# Shaping an antibody against ribosomal protein uS15

This site on small ribosomal subunit protein uS15 poses a mixed chemical problem. Arginines and lysines surround hydrophobic helical surfaces and continue into the C-terminal tail. Each offers both a charged tip and a hydrocarbon stem, so an antibody can meet it with an acid or with a nonpolar surface.

The target sequence is: MSVTKEKIEELTKEFGENENNSGATETQIAIFTERIRNITSHLKQNKKDHSGRRGLVILVSKRRRLLDYLRKNNVDGYKNILEKLKIRK

The starting antibody Fv is: VH: QVQLVQSGAEVKKPGASVKVSCKAFGYTLTLFDMHWVRQAPGQGLEWVGWIDPSDGETNYAQKFQGRVTMTRDTSISTAYMELSRLRSDDTAVYYCARSYSELDAFDIWGQGTMVTVSS VL: DIQMTQSPSSVSASVGDRVTIACRASESIVIFLNWYQQRPGKAPQLLIYAAVLRGSGVPSRFSGSGSGTDFTLTINSLQPEDFATYYCQQGIEDPLTFGGGTKLEIK

All structures and binding effects described here are computed rather than measured. Antibody residues are marked VH or VL and numbered sequentially along each chain; unmarked residues belong to the target. Each mutant is compared with its parent, the best design up to that point.

## CDR-L1 and the helical face

With VL V30F, predicted binding is far weaker. The parent's valine rests against target Leu43 and Lys44, whereas the mutant cannot be placed reliably on the target. The ring may be too bulky for this spot, though there is no dependable structure to confirm it.

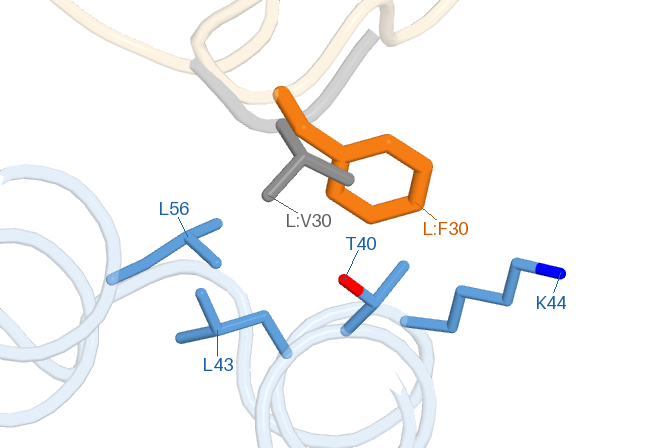
VL V30F near target Thr40, Leu43, Lys44 and Leu56, with the old side chain gray, the new one orange and the target blue. Here and below, any dashes link polar atoms that lie close in one sampled model; the text goes by what most predictions agree on, which may be fewer bonds.

VL I31Y is also expected to be a much weaker binder. Isoleucine covers the hydrophobic pair Leu56 and Val57, and the tyrosine mutant again yields no trustworthy binding arrangement. This patch plausibly suits the particular shape of isoleucine. The starting design remains the parent.

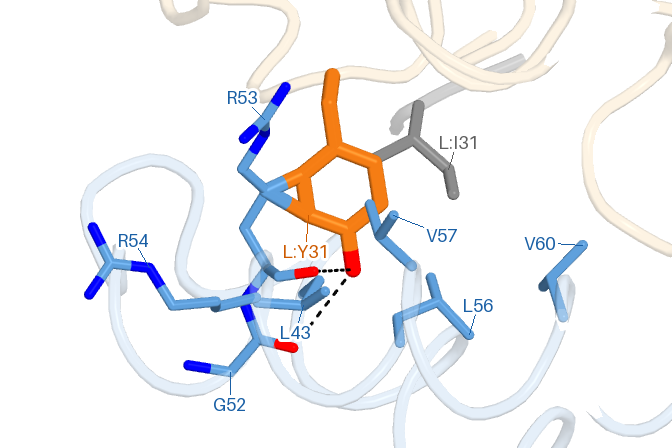
VL I31Y with target Arg53, Leu56, Val57 and Val60.

## Around the C-terminal tail

Combining VH D33Y and VH S101G improves predicted binding. The aspartate forms a salt bridge with Arg88 and touches Lys89. Tyrosine gives up the charge pair but lies against both residues, and its backbone hydrogen-bonds to that of Lys89. VH position 101 only grazes the tail before and after, while VH Tyr100 gains contact with Asp68. Better packing or altered loop flexibility could be responsible, and both mutations are carried forward.

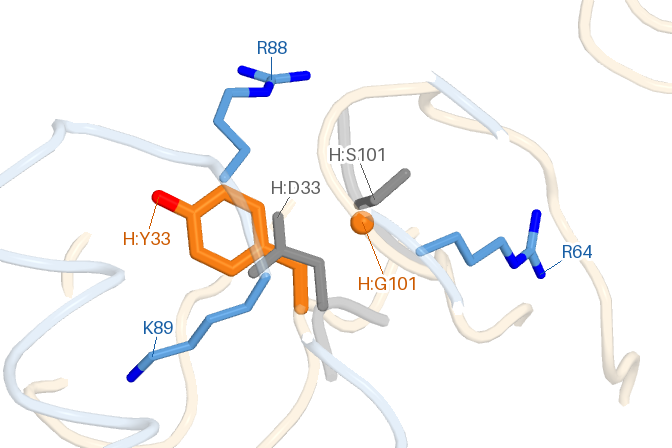
VH D33Y and VH S101G with target Arg64, Arg88 and Lys89.

VL D94F is computed to be favorable. A salt bridge to Arg88 gives way to a ring packed against the same arginine. VH Glu102 also gains contact with Arg88, although VH Trp50 loses it and the VH Tyr33 backbone bond disappears. Because VH Asp104 already supplies a countercharge, Arg88 may profit more from a flat surface than from another acid. This mutant becomes the parent.

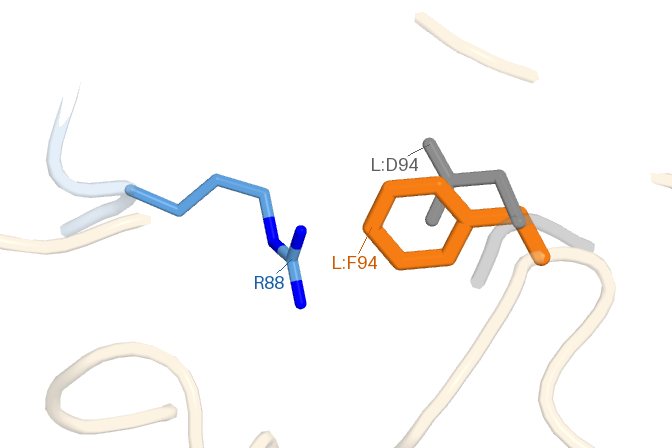
VL D94F beside target Arg88.

When VH F32E is paired with VH S54D, predicted binding is sharply reduced. Glutamate replaces the ring's packing on Arg71 with a salt bridge and hydrogen-bonds to Tyr78. Aspartate trades the serine's hydrogen bond to Lys89 for a salt bridge to Lys79. These pairings look attractive, but they may not repay the lost packing and the cost of stripping water from charges.

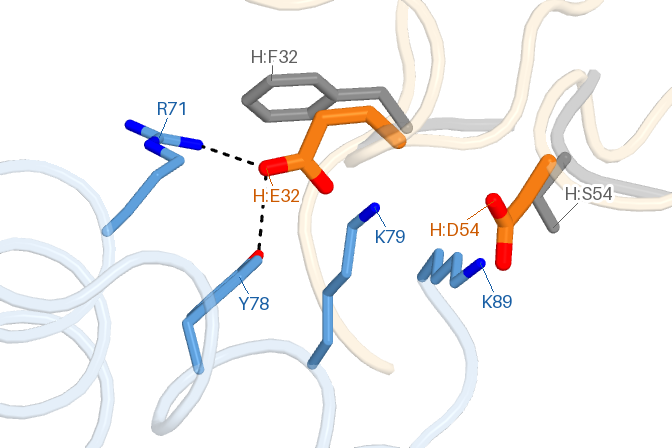
VH F32E and VH S54D with target Arg71, Tyr78, Lys79 and Lys89.

## CDR-H3 and its flanking loops

The mutant carrying VH D55S and VH E102Y is expected to be a stronger binder. VH position 55 has no lasting target contact in either form. At VH position 102, glutamate pairs with Arg37 and Arg63 and touches Ile87 and Arg88. Tyrosine instead nestles among Arg64, Leu67, Tyr78, Ile87 and Lys89, hydrogen-bonding to Asp68 and Arg71.

Backbone hydrogen bonds also form from VH Leu31 to Tyr78 and from VH Tyr33 to Lys89. A ring with a polar tip seems well matched to this mixed pocket, although the two mutations are not separated here. Both pass into the parent.

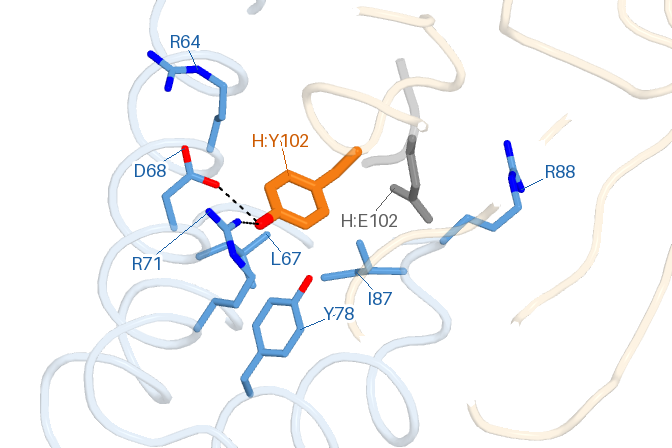
VH E102Y among target Arg64, Leu67, Asp68, Arg71, Tyr78 and Ile87.

VH Y102L reduces predicted binding. Of the tyrosine's partners, leucine keeps only Leu67, and the backbone bonds of VH Leu31 and VH Tyr33 are lost. This single mutation isolates the position and suggests that hydrophobicity alone cannot replace tyrosine's reach and hydrogen bonding.

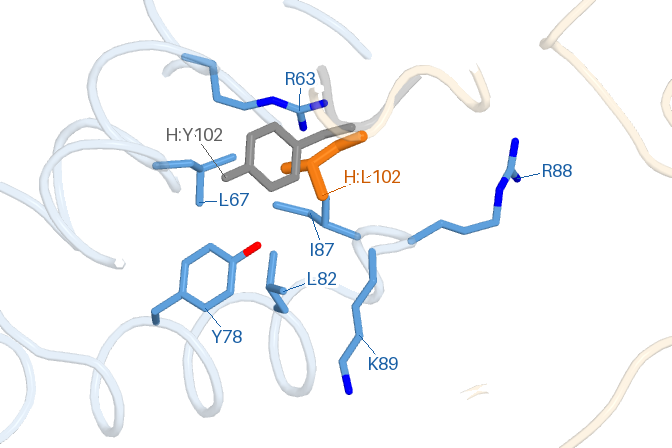
VH Y102L with target Arg63, Leu67, Tyr78 and Ile87.

Together, VH F32W and VL I31M are computed to be strongly unfavorable. Tryptophan still leans on Arg71, methionine still covers Leu56 and Val57, and VH Tyr100 adds a hydrogen bond to Arg64. The contacts do not explain the loss.

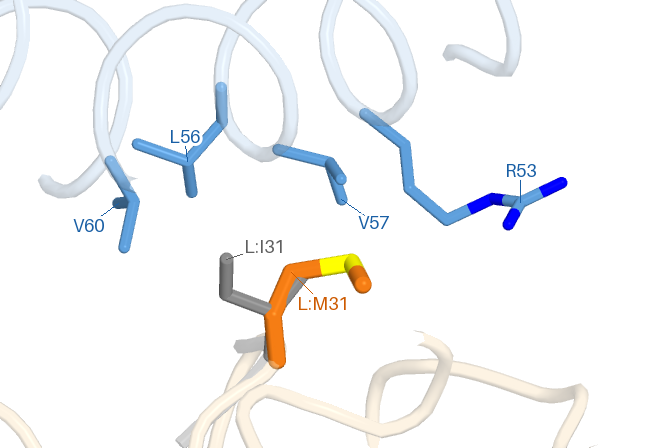
VL I31M with target Arg53, Leu56, Val57 and Val60.

For VH Y102F with VL I31L, predicted binding is much weaker. Phenylalanine retains most of the pocket packing but loses Lys89 and, lacking a hydroxyl, the hydrogen bonds to Asp68 and Arg71. Leucine meets Leu56 and Val57 as isoleucine does. The missing hydroxyl, the shifted branch or both could be at fault.

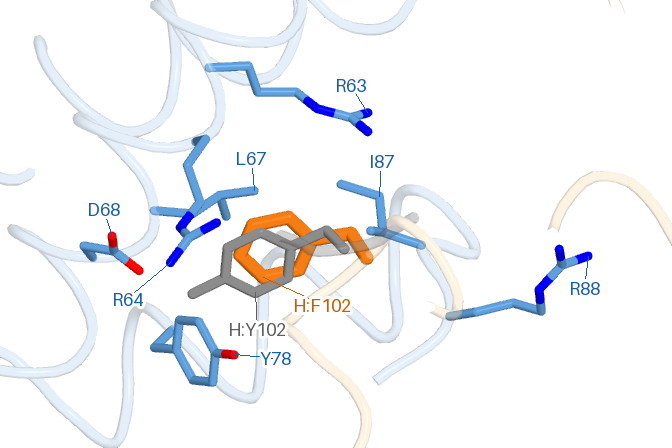
VH Y102F with target Arg64, Leu67, Asp68, Tyr78 and Ile87.

## The partners of Arg88 and Lys89

VH D104E plus VL F94G gives what is expected to be a weaker binder. The longer acid preserves the salt bridge to Arg88 and adds packing, but glycine hardly reaches the arginine that phenylalanine covers. Losing the ring is a plausible cause, though the acid's extra length may matter too.

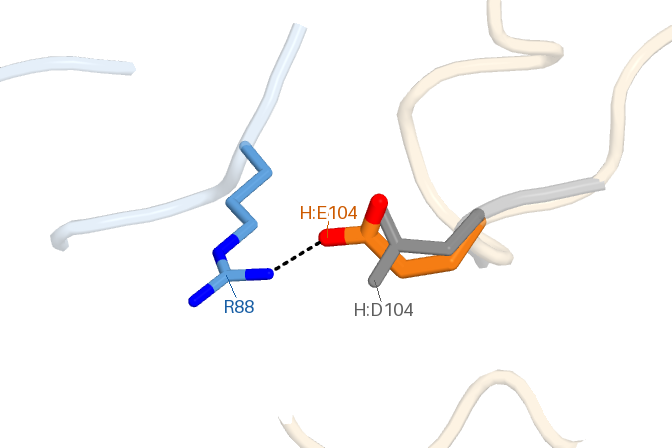
VH D104E beside target Arg88.

VH Y33K is computed to be unfavorable. Lysine still touches Lys89 and hydrogen-bonds to its backbone, but it puts a positive charge near Arg88, where tyrosine offers a ring. VH Ser99 loses its bond to the Lys89 backbone, VH Tyr102 its contact with Tyr78, and VH Leu103 its contact with Val60. Charge repulsion probably unsettles the area.

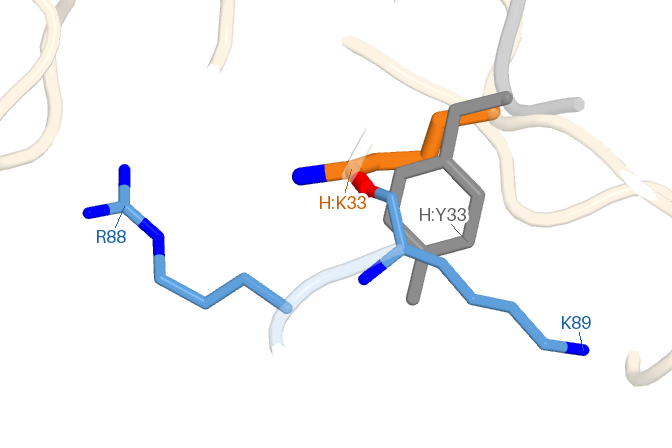
VH Y33K with target Arg88 and Lys89.

## Across the helices and tail

With VH Y102L and VL V52T, predicted binding is reduced. Leucine now touches only Arg63, leaving the tyrosine's pocket, and the more polar threonine barely brushes Val57, where valine packs. Hydrogen bonds from VH Leu31 to Tyr78 and VL Tyr49 to Arg64 also go. Since VH Y102L is unfavorable alone, the threonine's share is unclear.

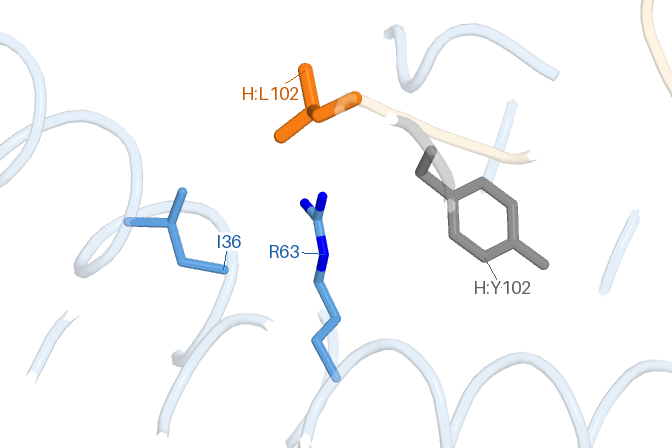
VH Y102L with target Ile36 and Arg63, the parent superimposed on the mutant's pose.

VH D104F makes predicted binding far weaker. The ring contacts Arg88 but removes the salt bridge, and both VH Tyr33 and VL Phe94 lose their packing on that arginine. New backbone bonds to it from VL Gly91 and VL Ile92 evidently do not compensate. Arg88 appears to need an acid alongside its aromatic neighbors.

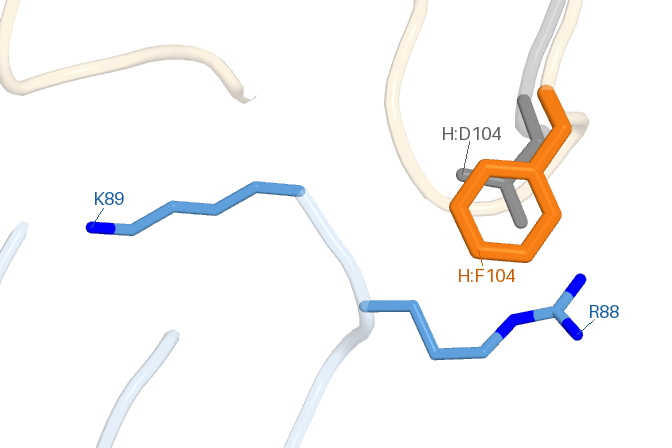
VH D104F with target Arg88 and Lys89.

VH F32Y with VH Y33D leaves predicted binding essentially unchanged. The new tyrosine keeps a ring on Arg71 and adds a hydrogen bond to it. Aspartate gives up packing on Arg88, which VH Trp50 takes over, and holds Lys89 through packing, a salt bridge and a bond to its backbone. VH Thr30 loses its bond to Lys89. The mutations may offset each other or both be neutral, and the parent is retained.

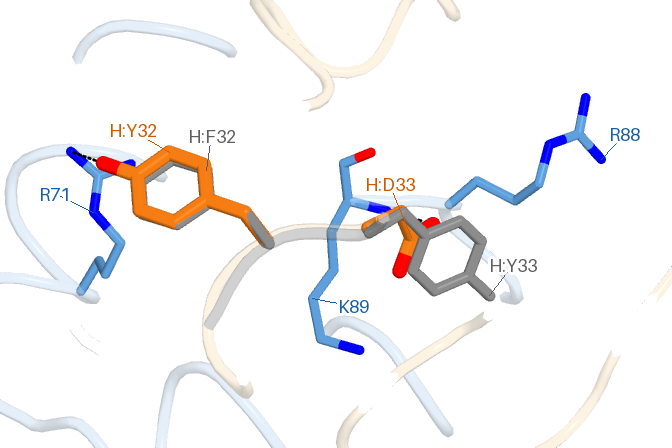
VH Y33D and VH F32Y with target Arg71, Arg88 and Lys89.

The pairing of VH Y102M and VL F32T is expected to be a far weaker binder. Methionine exchanges the tyrosine's whole network for contact with Arg63, while threonine loses the phenylalanine's light touch on Thr40, Leu56 and Val60. VH Leu103 also leaves Val60, suggesting a looser fit at both the pocket and the helical face.

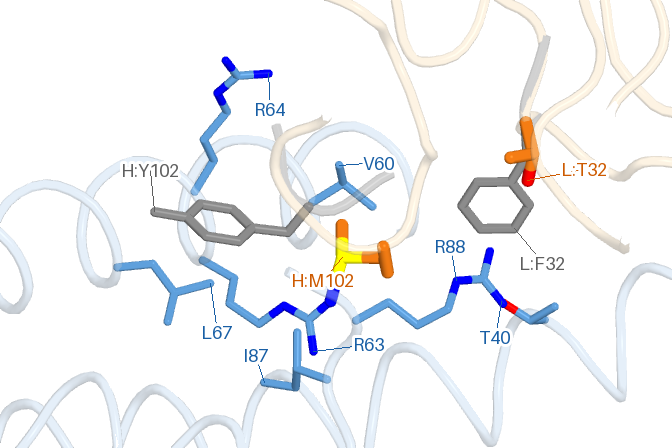
VH Y102M and VL F32T with target Thr40, Val60, Arg63, Arg64 and Leu67.

For VH L31F with VH Y102D, predicted binding is weaker. Phenylalanine keeps the leucine's contacts with Arg71 and Tyr78 and adds Val75 and Lys79. Aspartate pairs with Arg63, touches Ile87 and makes a backbone bond with Arg88, but gives up most of the pocket. That loss probably outweighs any benefit of the added ring.

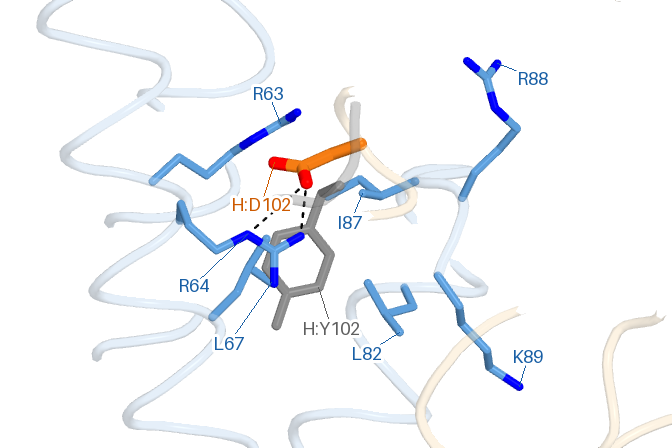
VH Y102D with target Arg63, Arg64, Leu67, Ile87 and Arg88.

## What this target asks of a binder

The best design overall carries VH D33Y, VH D55S, VH S101G, VH E102Y and VL D94F. Its interface is modelled with confidence, and its predicted binding is far stronger than that of the starting design.

Its sequence is: VH: QVQLVQSGAEVKKPGASVKVSCKAFGYTLTLFYMHWVRQAPGQGLEWVGWIDPSSGETNYAQKFQGRVTMTRDTSISTAYMELSRLRSDDTAVYYCARSYGYLDAFDIWGQGTMVTVSS VL: DIQMTQSPSSVSASVGDRVTIACRASESIVIFLNWYQQRPGKAPQLLIYAAVLRGSGVPSRFSGSGSGTDFTLTINSLQPEDFATYYCQQGIEFPLTFGGGTKLEIK

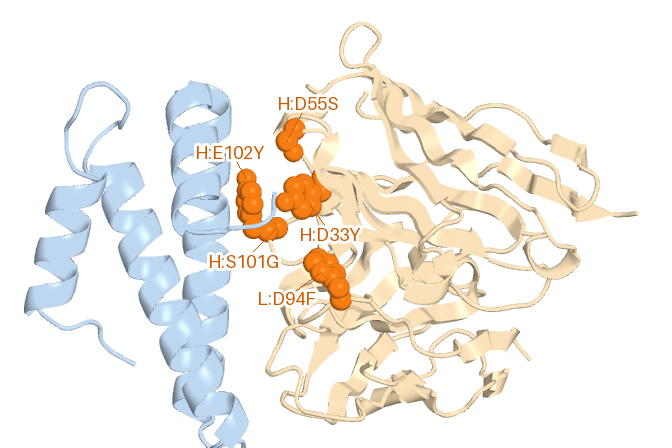
The whole final complex, with the target pale blue, the antibody pale orange and side chains that differ from the start as orange spheres.

The predictions favor tyrosine at VH position 102, where it fills the pocket around Leu67, Tyr78 and Ile87 and hydrogen-bonds to Asp68 and Arg71. At Arg88 they favor an acid, VH Asp104, accompanied by a ring, VL Phe94. VH Tyr33 suits the tail, although aspartate does about as well there when paired with VH Tyr32. The best-ranked designs face Arg71 with phenylalanine or tyrosine at VH position 32.

On the helical face, the predictions favor the compact, branched side chains of VL Val30 and VL Ile31. They argue against large rings at those two positions, a positive charge beside Arg88, and removal of the acid at VH position 104. Basic as this surface is, extra salt bridges are not predicted to be a dependable substitute for close packing.